User: What chemical problem does this site on the putative Fis-like DNA-binding protein from Gammaproteobacteria pose for a nanobody?

Target: MTGSPPELATRVSVAEPTTNGGGEVTVAACVTAAVERYLAALDGHAAHDLHRLVIAEVERPLLVTVMAHCDGNLTAAAALLGLNRATVRRKLVQYGLSCPGGN

Starting nanobody: QVQLQESGGGLVQPGGSLRLSCAASGLISRYNVLSWYRQAPGKERELVATTWPGGSMTQYADSVKGRFTISRDNAKNTVSLQMNSLKPEDTAVYYCNLYSVTPYDAGDYWGQGTQVTVSS

Advisor: The binder must cover a greasy helical patch bordered by charges and exposed backbone. On the target, Val64, Met67, Ala68, Leu92 and Leu97 offer nonpolar surface, flanked by Arg60 and Asp71. Numbering is sequential along each chain, not by an antibody scheme. All structures and binding effects here are a model's presumably reasonable guesses, not measurements.

User: Is binding preserved in the Y99E candidate?

Advisor: No, it's predicted to be reduced. The binder's Tyr99, in CDR3, lies against target Arg60 and Val64. Glutamate might pair with the arginine, but no reliable pose emerges, suggesting that charge cannot replace the ring's broad surface.

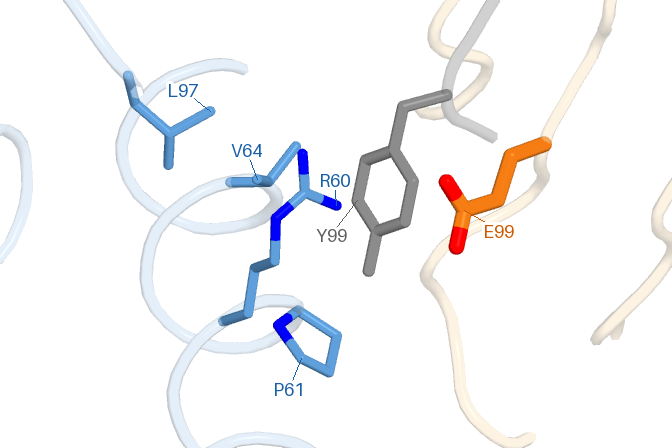
Y99E near target Arg60 and Val64, with the old side chain gray, the new one orange and target residues blue. Each close-up shows one of several predicted models, with close polar atoms joined by dashes; the description keeps to bonds found in a majority of the models.

User: Which direction does affinity move with W52K?

Advisor: Downward, in the prediction. Trp52 in CDR2 covers target Val64, Met67 and Leu92 and hydrogen-bonds to the Leu97 backbone. With lysine, the model cannot place the binder confidently, perhaps because burying a charge there is costly.

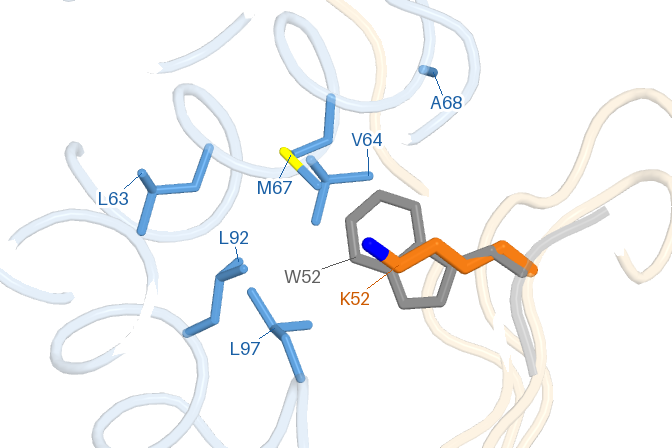
W52K laid onto the earlier pose, near target Val64, Met67, Leu92 and Leu97.

User: Is P53F likely to strengthen binding?

Advisor: Yes, likely. Pro53 in CDR2 has no consistent contact, whereas phenylalanine reaches target Met67, Ala68, Asp71 and Gly72. The pose shifts, and binder Ser56 loses its hydrogen bond to the Asp71 backbone, but the newly covered surface seems to outweigh that. This becomes the baseline.

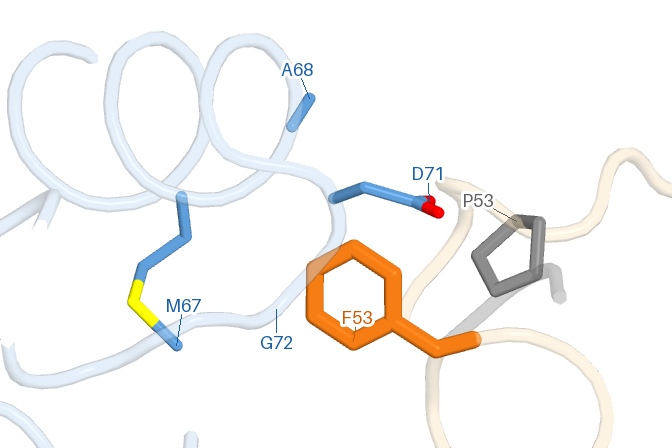
P53F with target Met67, Ala68, Asp71 and Gly72.

User: Does binding hold up with W52F and D105S together?

Advisor: It holds and improves, as modelled. In this baseline Trp52 touches target Val64 and Met67, while Phe52 touches Met67 and Leu97. In CDR3, Ser105 gives up Asp105's salt bridge to target Arg11. The pose shifts, and binder Gly54 gains a backbone-to-backbone hydrogen bond with target Gly72. Neither mutation can take the credit alone, and both carry forward.

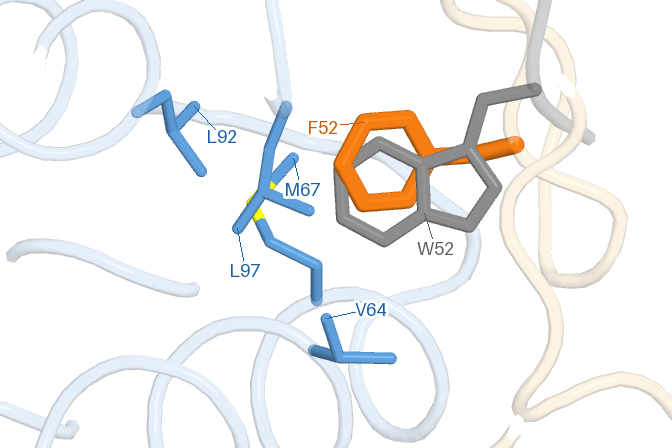
W52F with target Val64, Met67, Leu92 and Leu97.

User: Which way does affinity go with R30W plus Y99E?

Advisor: Sharply downward, by prediction. Arg30 in CDR1 hydrogen-bonds to the target's Ala68 backbone and forms a salt bridge with Asp71, which tryptophan cannot do. Tyr99's ring also leaves Arg60 and Val64, and no dependable pose remains. Y99E is already unfavorable alone, so R30W's share is unclear.

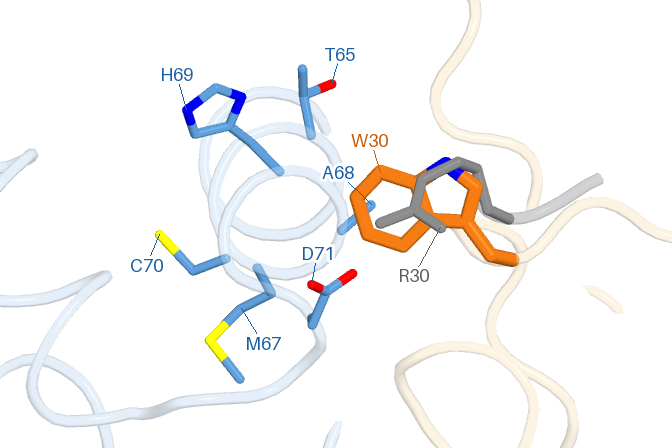
R30W laid onto the earlier pose, near target Ala68 and Asp71.

User: Is G55Y likely to tighten binding?

Advisor: No, it's predicted to weaken it. Gly55 in CDR2 only grazes target Asp71 and Gly72. Tyrosine packs against both, plus Met67 and Ala68, and binder Gln59 gains a hydrogen bond to target Ser98. However, Gly54's bond to Gly72 disappears, suggesting that the added bulk disturbs a more valuable backbone fit.

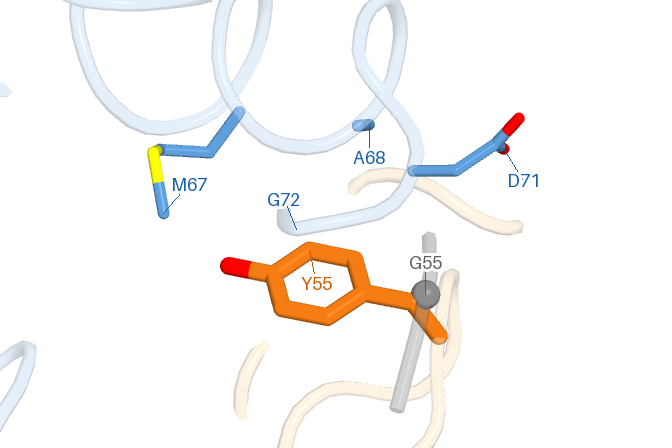
G55Y with target Met67, Ala68, Asp71 and Gly72.

User: Is binding preserved with G54T?

Advisor: No, predicted binding falls steeply. Gly54's backbone bond to target Gly72 gives way to a threonine that just brushes Ala68 and Asp71. Binder Met57 gains contact with Gly72, but Arg30 loses both its hydrogen bond and its salt bridge. This close approach may need glycine's small size or backbone freedom.

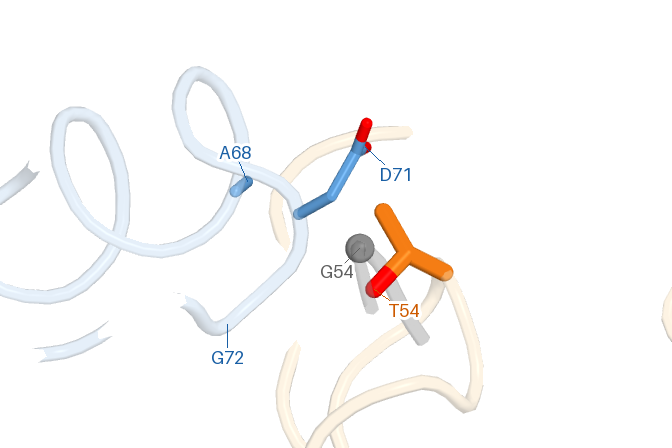
G54T with target Ala68, Asp71 and Gly72.

User: Where does affinity move with Y31F and G54D?

Advisor: Far downward, the model suggests. Tyr31 in CDR1 rests on target Thr65 and Ala68, while Phe31 finds no stable contact. Asp54 skims Ala68 instead of bonding to Gly72. In the shifted pose, binder Phe52 trades Leu97 for Val64 and Ala68, and Ser56 meets Asp71, but Arg30 loses its polar links. Either mutation could be responsible.

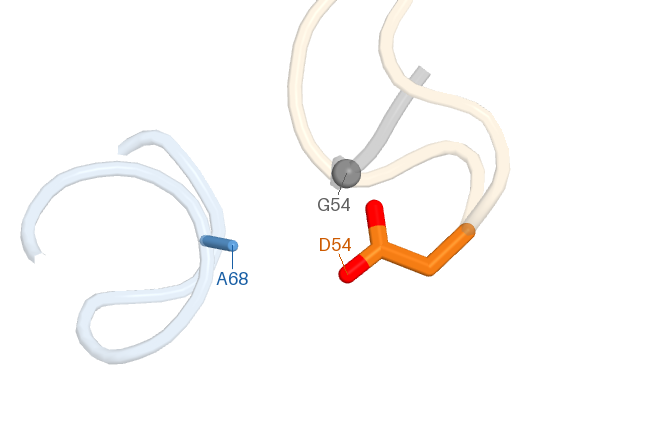
G54D with target Ala68.

User: Is Y31F alone likely to strengthen binding?

Advisor: No, it probably weakens it greatly. Without its hydroxyl, the ring again leaves target Thr65 and Ala68. The polar links from binder Arg30 and Gly54 vanish too, despite new contacts from Asn32 to target Val64 and from Met57 to Gly72. The hydroxyl may help seat CDR1, though no specific hydrogen bond explains its role.

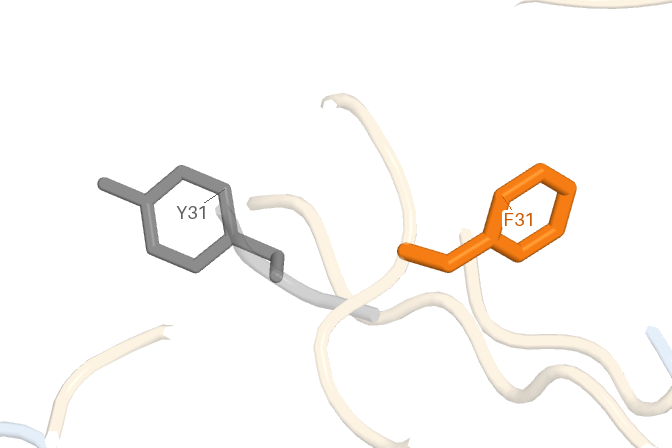
Y31F with the old binder laid onto the new pose, and no target residue close enough to draw.

User: Does binding survive A106G?

Advisor: It's predicted to be much reduced. Ala106 in CDR3 makes only glancing contact with target Pro61, which glycine loses. Binder Gln59 gains a hydrogen bond to Ser98, while Gly54 loses its bond to Gly72. The local contact hardly explains so large a drop; a looser CDR3 is one possibility.

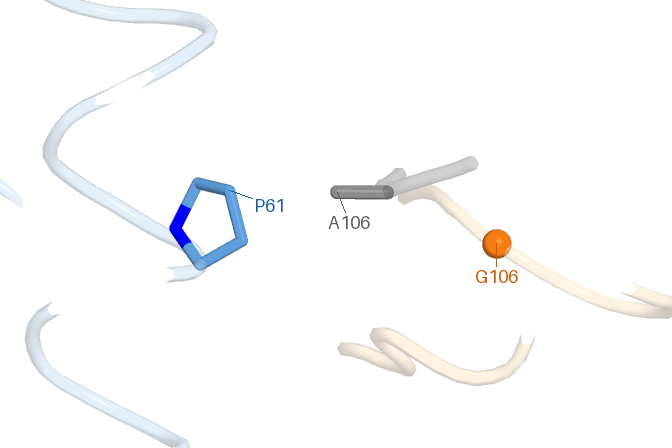
A106G with target Pro61.

User: Which direction does affinity take with Y31F and M57R?

Advisor: Steeply downward, as computed. Tyr31 normally contacts target Thr65 and Ala68, and Met57 in CDR2 lies against Met67, but this candidate has no trustworthy pose. Arginine may dislike a nonpolar spot near target Arg85 and Arg89, though Y31F alone could account for the decline.

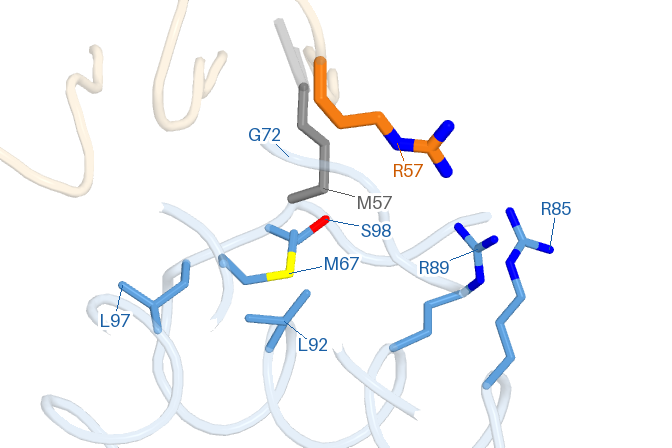
M57R laid onto the earlier pose, near target Met67, Arg85, Arg89 and Leu92.

User: Are Y99G and A106G together likely to help binding?

Advisor: No, they probably weaken it severely. They remove Tyr99's cover over target Arg60 and Val64 and Ala106's light touch on Pro61, and the model settles on no pose. Lost surface and a floppier CDR3 are both plausible causes, but A106G is already costly alone.

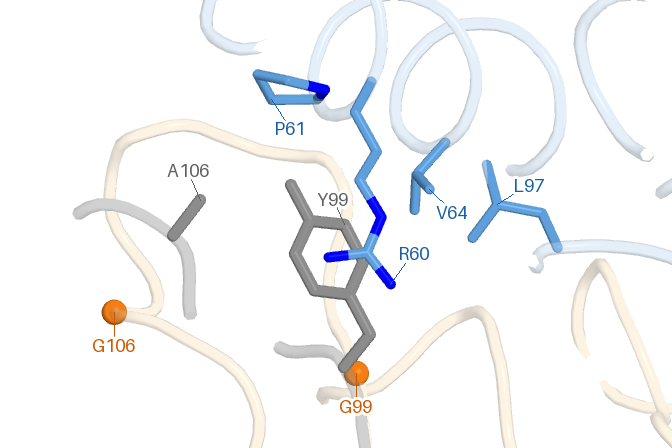
Y99G and A106G laid onto the earlier pose, near target Arg60, Pro61 and Val64.

User: Is binding preserved with M57F?

Advisor: Preserved and improved, according to the prediction. Met57 contacts only target Met67, whereas phenylalanine also reaches Gly72, Leu92 and Ser98. Binder Phe52 picks up Val64 as well. The broad, rigid ring appears to fill this largely nonpolar space better, and the candidate becomes the baseline.

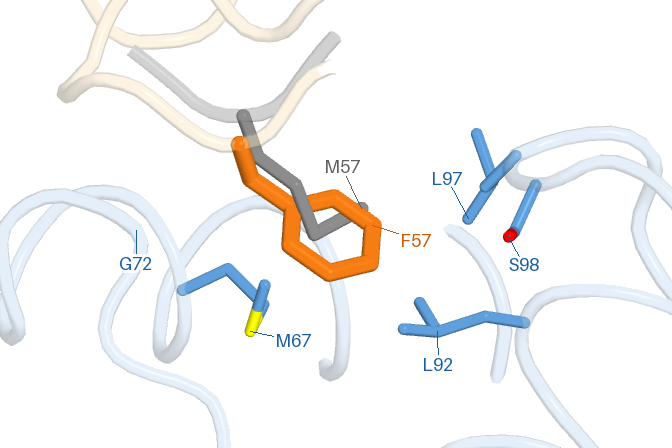
M57F with target Met67, Gly72, Leu92, Leu97 and Ser98.

User: On this baseline, which way does Y31F move affinity?

Advisor: Far downward again, in the model. Phe31 lacks Tyr31's hold on target Thr65 and Ala68. Binder Asn32 gains Val64, but Arg30 loses Ala68 and Asp71, and Thr50 loses Ser98. Better CDR2 packing apparently cannot make up for a disturbed CDR1.

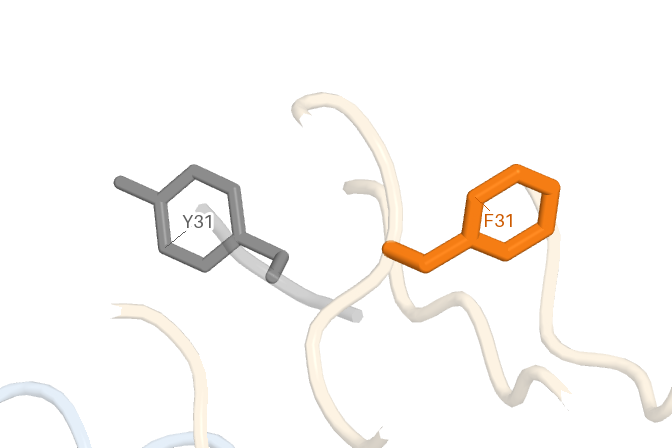
Y31F with the old binder overlaid on the new pose, and no target residue within drawing range.

User: Are R30H and V33D likely to strengthen binding?

Advisor: No, they probably weaken it a great deal, and the pose becomes uncertain. Histidine is shorter than Arg30 and mostly neutral, a poor substitute at target Ala68 and Asp71. Val33, also in CDR1, sits against target Val64 and Leu97, where aspartate would bury a charge. Their separate effects are unknown.

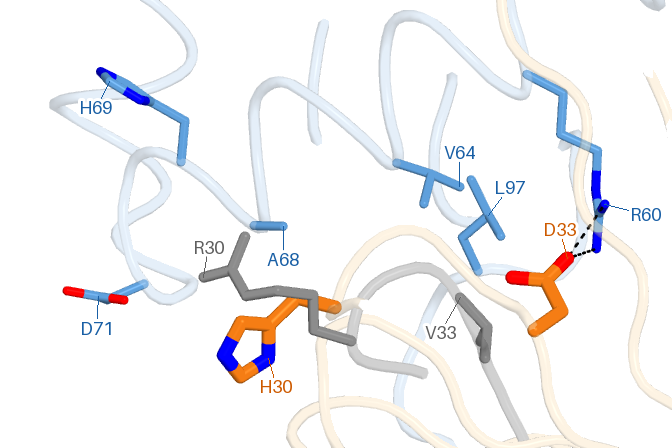
R30H and V33D near target Val64, Ala68, Asp71 and Leu97.

User: Is binding preserved with S56G?

Advisor: Yes, it's predicted to be essentially preserved. Ser56 in CDR2 only brushes target Asp71 and Gly72, and glycine has no lasting contact, so the side chain seems to contribute little. The baseline stays unchanged.

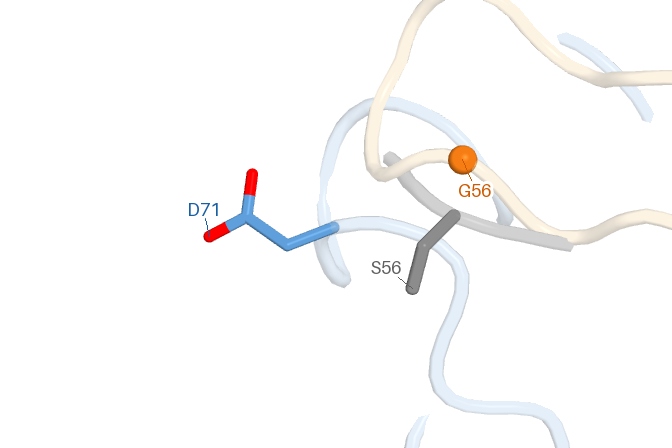
S56G with target Asp71.

User: Which design comes out best?

Advisor: The one carrying W52F, P53F, M57F and D105S. Its predicted binding is far better than the start's, with moderate confidence in the interface.

Final nanobody: QVQLQESGGGLVQPGGSLRLSCAASGLISRYNVLSWYRQAPGKERELVATTFFGGSFTQYADSVKGRFTISRDNAKNTVSLQMNSLKPEDTAVYYCNLYSVTPYSAGDYWGQGTQVTVSS

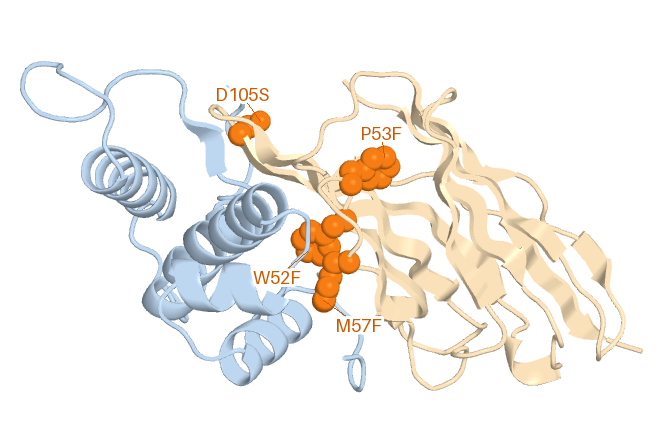
The final complex, with the target pale blue, the binder pale orange and side chains that differ from the start as orange spheres.

User: What does this target want from a binder?

Advisor: The predictions favor nonpolar side chains in the center: binder Phe52 and Phe57, with Val33, cover the patch formed by target Val64, Met67, Leu92 and Leu97. Phenylalanine also beats proline at binder position 53, although it is not among the final design's steady contacts.

At one edge, they favor binder Arg30 pairing with target Asp71, tyrosine at 31 against Thr65 and Ala68, and glycine at 54 bonding to the Gly72 backbone. In CDR3, Tyr99 and Val101 cover target Arg60, Pro61 and Val64, while Asp108 pairs with Arg60. Binder Leu47, Thr50 and Gln59 meet the target loop from Gly96 to Cys99.

They argue against lysine at binder position 52, glutamate at 99, bulk at 54 or 55, glycine at 106 and removing Tyr31's hydroxyl. Added packing is favored where it leaves the polar links of Arg30 and Gly54 intact.